# A nanobody against Sphingomonas SMI1: review of the interface substitutions

The target was the cell wall assembly regulator SMI1 from Sphingomonas, possibly a single domain of the full protein.

Target sequence: MDYRSRMMMANPPASEADIDALSAHVGAALPEDYKAFLRQASGGRVRDDKVSVPKSGDTVLNDLASATPGTEPNILEDYEMLRDMDRIPAASLPIGDDPAGNAFLLSLEPDSHGAIFFWDHEREAPDGGSRFADFSNVEKIAGSFSDFINALRA

Starting nanobody: QVQLQESGGGLVQPGGSLRLSCAASGRILDSDLVSWFRQAPGKEREFVAVADWDLGRTFYADSVQGRFTVSRDDAKNTVYLQMNSLKPEDTAVYYCAIVNRFRTVTGDYYWGQGTQVTVSS

Here is the predicted structure of the unmutated complex.
Amino acid sequence: MDYRSRMMMANPPASEADIDALSAHVGAALPEDYKAFLRQASGGRVRDDKVSVPKSGDTVLNDLASATPGTEPNILEDYEMLRDMDRIPAASLPIGDDPAGNAFLLSLEPDSHGAIFFWDHEREAPDGGSRFADFSNVEKIAGSFSDFINALRA
Amino acid sequence: QVQLQESGGGLVQPGGSLRLSCAASGRILDSDLVSWFRQAPGKEREFVAVADWDLGRTFYADSVQGRFTVSRDDAKNTVYLQMNSLKPEDTAVYYCAIVNRFRTVTGDYYWGQGTQVTVSS
């Protein structure tokens, strides 16, 4: 898929070392379509940014997060902050957010590998969790990263 | 640290209009988002509207799309929410909030005190 054609502002490609660091940090393999995206653009802003979220309410996608150290928004920085209090599943990557403080999570769990979940900040439980099944504030919105990008509307 | 003060709330009949203001005491940066949220009694706080001035984009919750408009006056360091065609379900305390646009999930939000909007016949 040509991800750069969907971007209004595309960051430079991620290095293989930066892509490998994501996988190593969370202890799980990355989906091939998401790695293909990072090799084309390490985050940035999409052209069409409306996101359908049937149960939680439609929203918009801010910048997609970068794998490149020092670039904002940053996947590993957000992951570390959100894992500190078990606020997101351990086998997930925060790949973007919306203006209301919600997140889009890429699942690295075997049974939902590559799926994209909407994470609703306003519905957080104080206890958190470790797996997607532990969270009542998540909604699966795409089966893969490429499906998520292809579903964005103007 | 930026402080926000909302004003312009009040009582209005259905179909009426109000304009809310959110005055900032410090500089609003290009990296900041200024958003409107609302909370009705007994309900979860909900997103209402945001404008991304760097890219000239606006976004509205489905429930207010076409009725509400966000704007700003840079000289006055103020963000506005124009609310038209008001309905009883728009009754809520309205808040403005500011956050770094790149850290909306992990960043610190700075909230105003809120202004009450009541739509009642």

The site spanned strands, loops and helices. Target residues Asp97 to Gly101 placed two carboxylates beside a small nonpolar surface made of Pro99, Ala100 and Gly101. Another patch combined Glu72, Glu77 and Asp78 with Met81 and Leu82, and a third included Met8, Met9, Arg45 and Asp49. The starting nanobody met the site mainly with CDR2, CDR3 and part of its framework. Numbering is sequential along each chain and follows no antibody scheme.

Every structure and binding outcome here was computed, and nothing was measured. Each mutant was made from, and compared with, the current lead, meaning the best design up to that point.

## The CDR2 edge and the CDR3 loop

Following Leu55Tyr, predicted binding to the target was essentially unaltered. Leu55, in CDR2, had rested against target Met8 and Arg45, whereas the tyrosine lay against Met9 and Arg45. Trading one methionine for its neighbour apparently offered little, and the starting design remained the current lead.

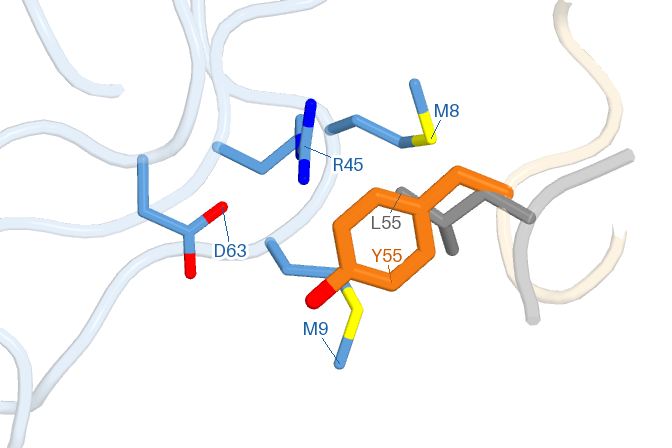
Leu55Tyr, with the old side chain in gray, the new one in orange, and target Met8, Met9, Arg45 and Asp63 in blue. Only one of the repeated predictions is pictured each time, with dashes for its possible hydrogen bonds; a bond that most other predictions lack is treated as absent in the text.

Next came Thr104Ser, and modelled affinity worsened sharply. Thr104, in CDR3, had hydrogen-bonded to target Asp97 through both backbone and side chain, and also to the backbone of Asp98. The mutant could not be placed reliably on the target. Serine retains the hydroxyl, so the missing methyl group may have been needed to orient it or to fill space.

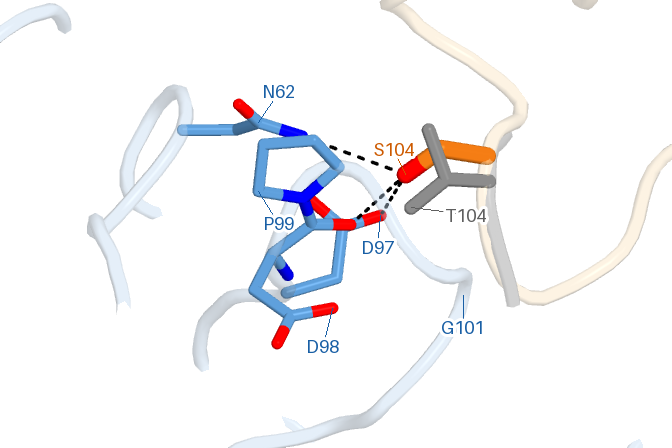
Thr104Ser beside target Asn62, Asp97, Asp98, Pro99 and Gly101.

The Arg101Thr + Phe102Lys mutant's affinity was estimated to be lower than that of the current lead. In CDR3, Arg101 had sat near the like charge of target Arg45, while Phe102 lay against target Asp63, Glu72 and Pro73. No dependable binding mode emerged. Removing a repulsion and offering lysine to acidic residues sounds helpful, but losing the ring or the long arginine may have cost more.

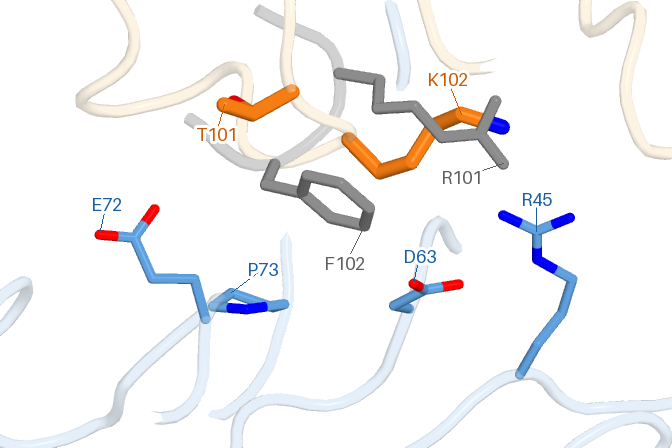
Arg101Thr + Phe102Lys with target Arg45, Asp63, Glu72 and Pro73.

Following Thr104Gln, predicted binding was greatly reduced. The threonine's hydrogen bonds to target Asp97 and Asp98 were again at stake, and the complex became uncertain. Glutamine can form such bonds, but its polar group sits farther from the backbone. Together with the serine result, this suggested a need for threonine's short, branched shape.

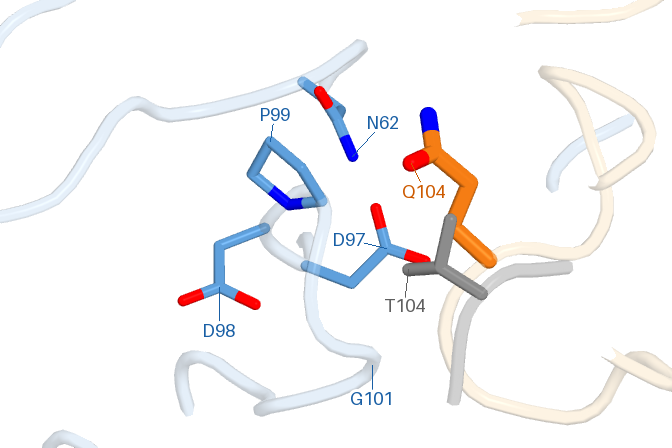
Thr104Gln beside target Asn62, Asp97, Asp98 and Pro99.

With Leu55Phe + Tyr109Phe, computed affinity improved. Phe55 covered target Met9 as well as the Met8 and Arg45 that leucine had reached. In CDR3, Tyr109 had only grazed target Pro99, Ala100 and Gly101, whereas Phe109 settled onto Ala100 and Gly101, a surface plausibly better suited to a ring with no hydroxyl.

Elsewhere, binder Arg57 gained a hydrogen bond to the target Val46 backbone, Arg101 a salt bridge to target Asp63, and Thr104 contact with target Pro99. Binder Arg103 lost its salt bridge to target Glu77, and Val105 left target Gly101 and Trp119. Neither substitution could be credited alone, and both were carried forward.

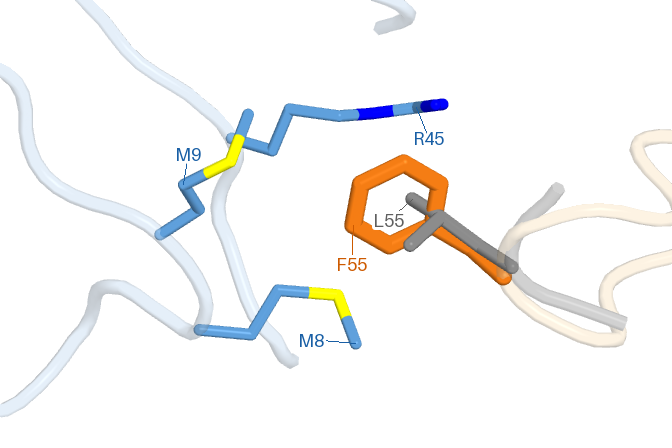
Leu55Phe against target Met8, Met9 and Arg45.

## Around target Arg45, Asp49 and the Pro99 loop

The affinity of Leu33Arg + Asp52Asn was estimated to be far below that of the current lead. Leu33, in CDR1, had leaned on target Pro99, and Asp52, in CDR2, had formed a salt bridge with target Arg45. The mutant had no trustworthy placement. Putting a charge against the proline or neutralising the arginine's partner could each have been responsible.

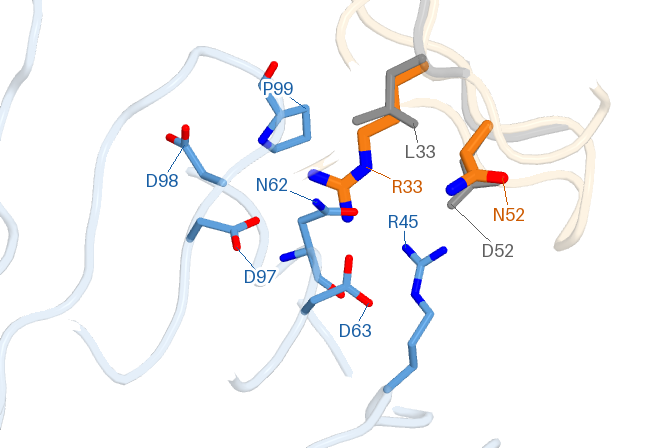
Leu33Arg + Asp52Asn, overlaid on the earlier design's pose, with target Arg45, Asp63, Asp97 and Pro99.

Following Arg57His + Arg101Pro, predicted binding fell steeply. Arg57, in CDR2, had paired with target Asp49 and hydrogen-bonded to the Val46 backbone. Binder Arg101 had paired with target Asp63 and used its own backbone to bond to target Asn62. Both arginines lay near target Arg45, but any relief from repulsion was apparently outweighed, and the pose was left unresolved. Histidine is shorter and mostly neutral, while proline restricts a loop and lacks a backbone NH.

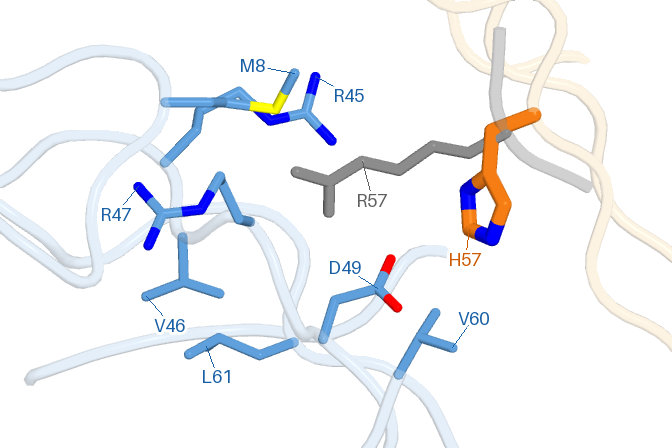
Arg57His, overlaid on the earlier design's pose, near target Arg45, Val46, Arg47 and Asp49.

The next mutant was Phe109Lys, and its modelled affinity was much worse. Where the ring had covered target Ala100 and Gly101, lysine found no lasting partner. Binder Leu33 also lost target Pro99, and Arg101 lost its bond to target Asn62, although Thr106 gained contact with target Leu82. A flexible, charged side chain seemed a poor match for this uncharged surface.

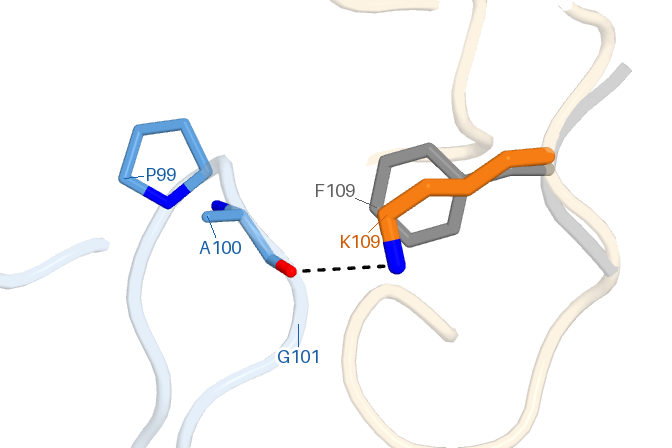
Phe109Lys beside target Pro99, Ala100 and Gly101.

The Arg57Asn mutant's affinity was estimated to be far lower than the current lead's. Asparagine merely brushed target Arg45, keeping neither the salt bridge to Asp49 nor the bond to the Val46 backbone. This single substitution showed that position 57 mattered in its own right, probably through both reach and positive charge.

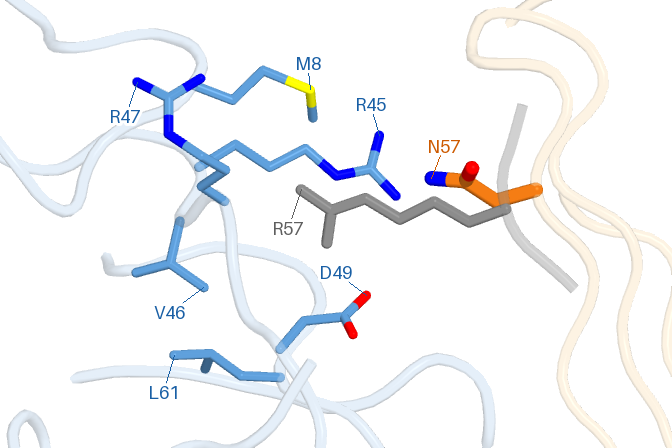
Arg57Asn near target Arg45, Val46, Arg47 and Asp49.

Following Leu33Asp + Phe59Tyr, computed binding was severely weakened. Leu33 had contacted target Pro99, and Phe59, in CDR2, had lain across target Asp58, Thr59 and Val60. The mutant gave no credible complex to inspect. An aspartate near the acidic residues preceding Pro99 was a plausible liability, but its effect could not be separated from that of the added hydroxyl.

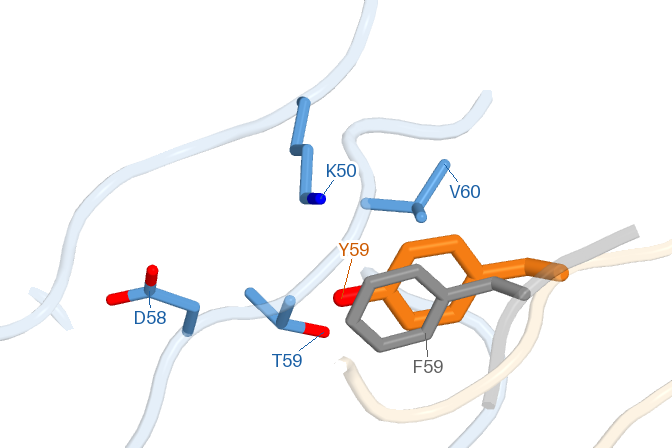
Phe59Tyr with target Lys50, Asp58, Thr59 and Val60.

With Leu33Asn + Arg57Ala, predicted affinity worsened greatly. A polar amide replaced the leucine on target Pro99, and alanine could not reproduce the arginine's links to target Val46 and Asp49. The binding mode was uncertain. Given Arg57Asn, losing the arginine might have sufficed, so this mutant said little about position 33.

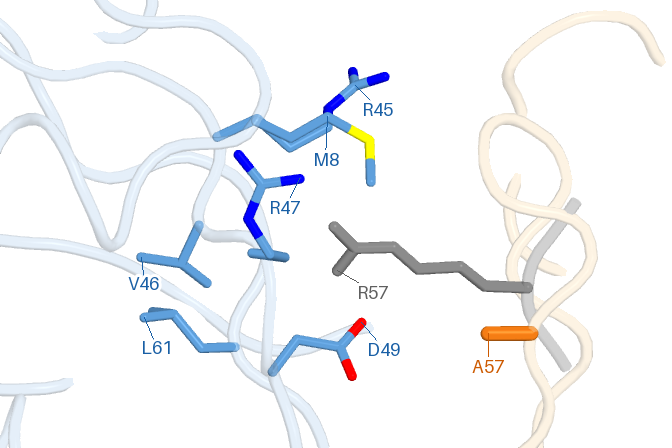
Arg57Ala near target Arg45, Val46, Arg47 and Asp49.

For Phe109His, estimated affinity lay far below that of the current lead. Phenylalanine had sat on target Ala100 and Gly101, and with histidine the nanobody found no convincing position. A flat ring was evidently insufficient. As with lysine, greater polarity was a likely cause, perhaps compounded by the smaller ring.

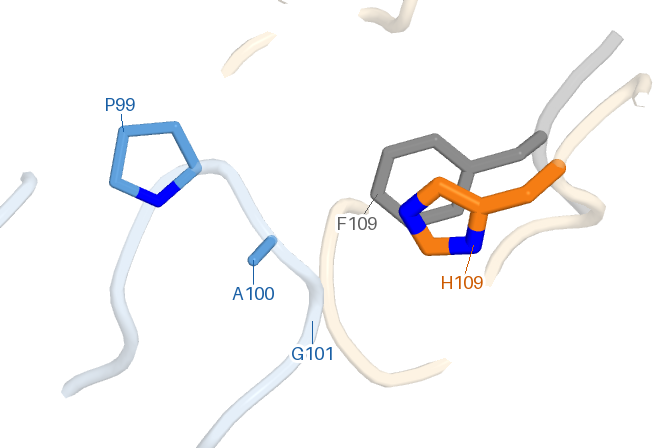
Phe109His beside target Pro99, Ala100 and Gly101.

Following Asp52Arg + Phe102Trp, predicted binding dropped markedly. The first substitution turned the salt-bridge partner of target Arg45 into a like charge, and the second enlarged the ring lying on target Glu72 and Pro73. Without a reliable structure, charge reversal was the more obvious suspect, though crowding by tryptophan could not be excluded.

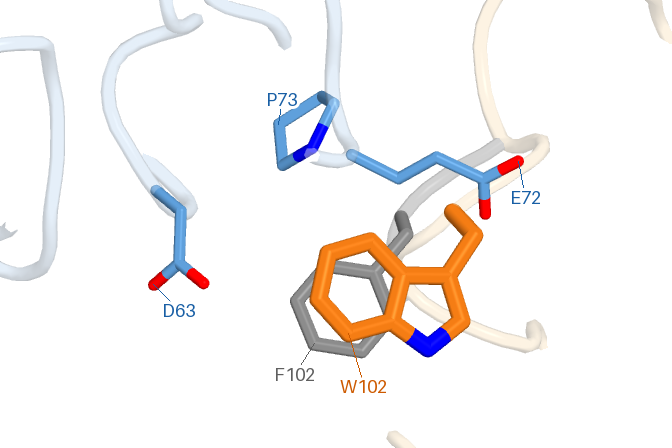
Phe102Trp with target Asp63, Glu72 and Pro73.

Then came Phe55Tyr + Phe59Leu, for which modelled affinity was far worse. Tyr55 stayed on target Arg45 and hydrogen-bonded to Asp63, but left Met8 and Met9. Leu59 kept target Thr59 and reached Pro99, giving up Asp58 and Val60. Binder Asp52 lost its salt bridge, and Arg57 exchanged its Val46 bond and Asp49 packing for hydrogen bonds to target Leu61 and Asn62. Binder Thr106 also picked up target Leu82, but the new contacts apparently did not repay the rearrangement around CDR2.

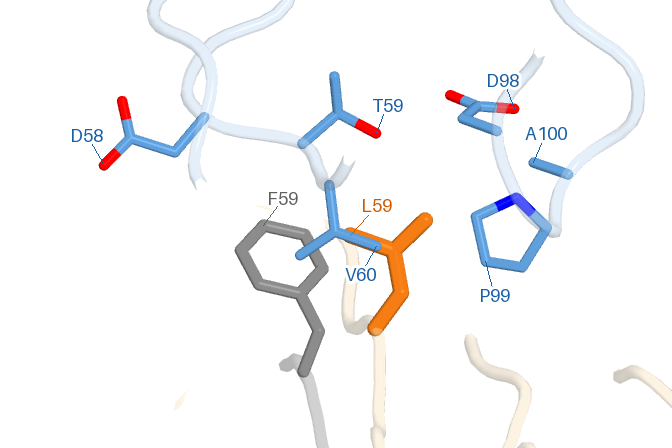
Phe59Leu with target Asp58, Thr59, Val60 and Pro99.

## CDR3 at the acidic helix

The Val105Leu mutant's affinity was estimated to be higher than that of the current lead. Val105, in CDR3, had touched target Leu82 and Asp97. Leucine kept both and extended to target Asp78 and Ala103, suggesting that it filled the space between helix and strands more completely. Binder Thr104 lost its bond to the target Asp98 backbone and its contact with Pro99, evidently a tolerable cost. Leu105 was carried forward.

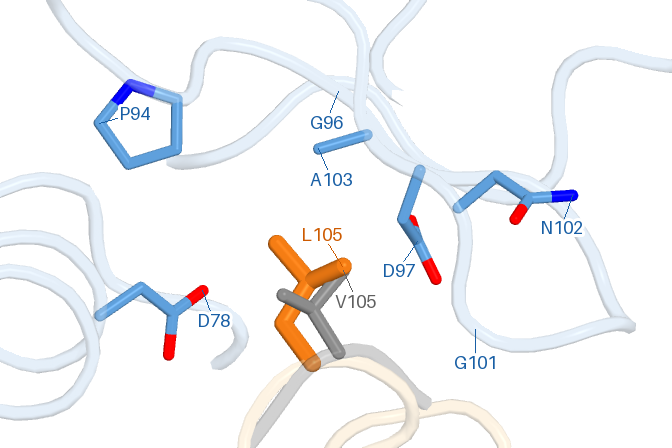
Val105Leu among target Asp78, Pro94, Asp97, Gly101 and Ala103.

Following Phe102His + Thr106Arg, predicted binding was enhanced. His102 preserved the ring's contacts with target Glu72 and Pro73 and added a hydrogen bond to Asp63. Thr106 had touched only target Met81, whereas Arg106 kept that contact and formed salt bridges with Glu77 and Asp78. Binder Thr104 recovered its bond to target Asp98, and Leu105 reached target Gly101. Both substitutions appeared to complement acidic residues without sacrificing packing. Their separate shares were unknown, and both entered the current lead.

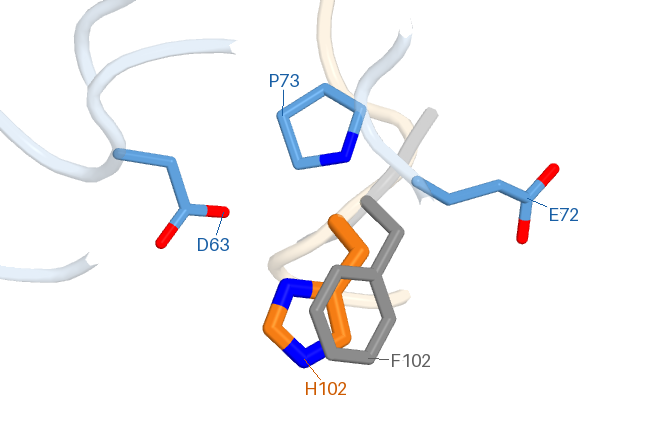
Phe102His with target Asp63, Glu72 and Pro73.

With Arg106Phe, computed affinity worsened. Phenylalanine still lay against target Met81 but could not pair with Glu77 or Asp78, and a regained bond from binder Arg57 to the target Val46 backbone did not compensate. This supported a role for positive charge at position 106, and the arginine stayed.

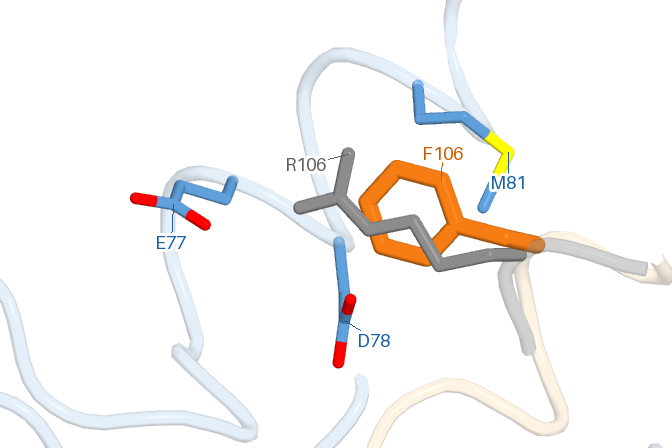
Arg106Phe facing target Glu77, Asp78 and Met81.

## The partners of target Asp49 and Asp63

The affinity of Arg57Lys + His102Tyr was estimated to be lower than the current lead's. By this stage binder Arg57 bonded to the target Arg47 backbone and paired with Asp49, and lysine reproduced both interactions. Tyr102 rested on target Asp63, Glu72 and Pro73 but lacked histidine's hydrogen bond to Asp63. That loss was the visible explanation, although a cost from lysine could not be ruled out. Neither substitution was kept.

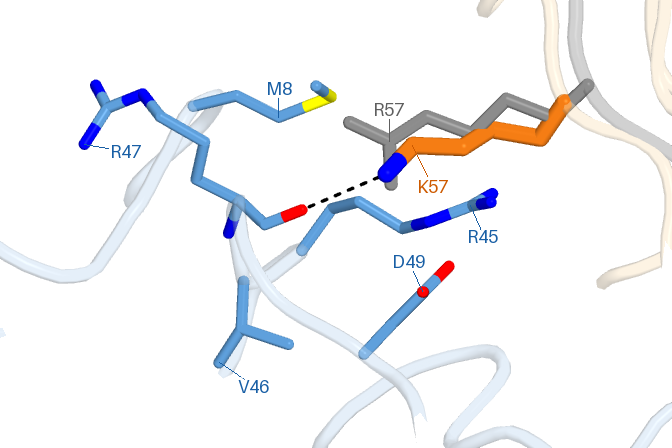
Arg57Lys near target Arg45, Val46, Arg47 and Asp49.

## The interface as a whole

The best design carried Leu55Phe + Phe102His + Val105Leu + Thr106Arg + Tyr109Phe. It was predicted to bind far better than the starting nanobody, and its interface was modelled with confidence.

Final nanobody: QVQLQESGGGLVQPGGSLRLSCAASGRILDSDLVSWFRQAPGKEREFVAVADWDFGRTFYADSVQGRFTVSRDDAKNTVYLQMNSLKPEDTAVYYCAIVNRHRTLRGDFYWGQGTQVTVSS

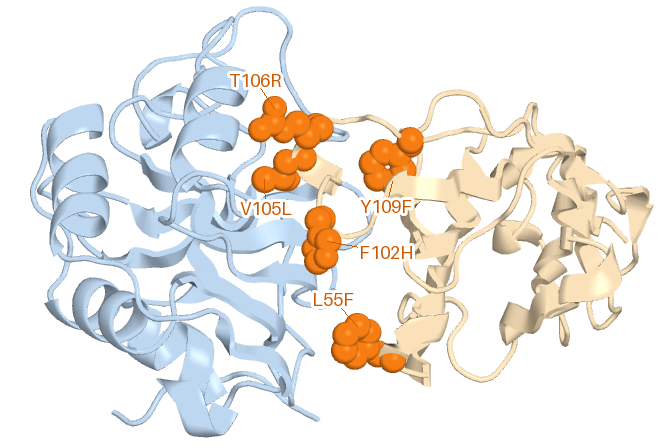
The whole final complex, with the target in pale blue, the binder in pale orange and the side chains that differ from the start as orange spheres.

In CDR3, the predictions favored pairing the target's carboxylates while preserving close packing. That meant threonine at 104 for target Asp97 and Asp98, leucine at 105 between helix and strands, and arginine at 106 for Glu77 and Asp78. Histidine at 102, tested only alongside another substitution, supplied a ring that could also bond to target Asp63. Binder Arg101 bonded to target Asn62 through its backbone, and Arg103, never varied, paired with target Glu72.

In CDR2, the predictions favored a long cation at 57, with arginine the best-supported partner for target Asp49. Evidence from paired substitutions also pointed to aspartate at 52 for target Arg45, phenylalanine at 55 over Met8 and Met9, and phenylalanine at 59 along Asp58 to Val60. The target's Pro99 to Gly101 stretch was best served by nonpolar cover, most clearly from binder Phe109, with Leu33, Phe37 and Val50 alongside.

The changes to avoid, on these predictions, were trimming or lengthening Thr104, placing a short neutral residue at 57, putting lysine or histidine at 109, and exchanging the charge at 106 for an aromatic ring. Polar residues at 33 and loss of the acid at 52 also looked unfavorable, though neither was tested alone.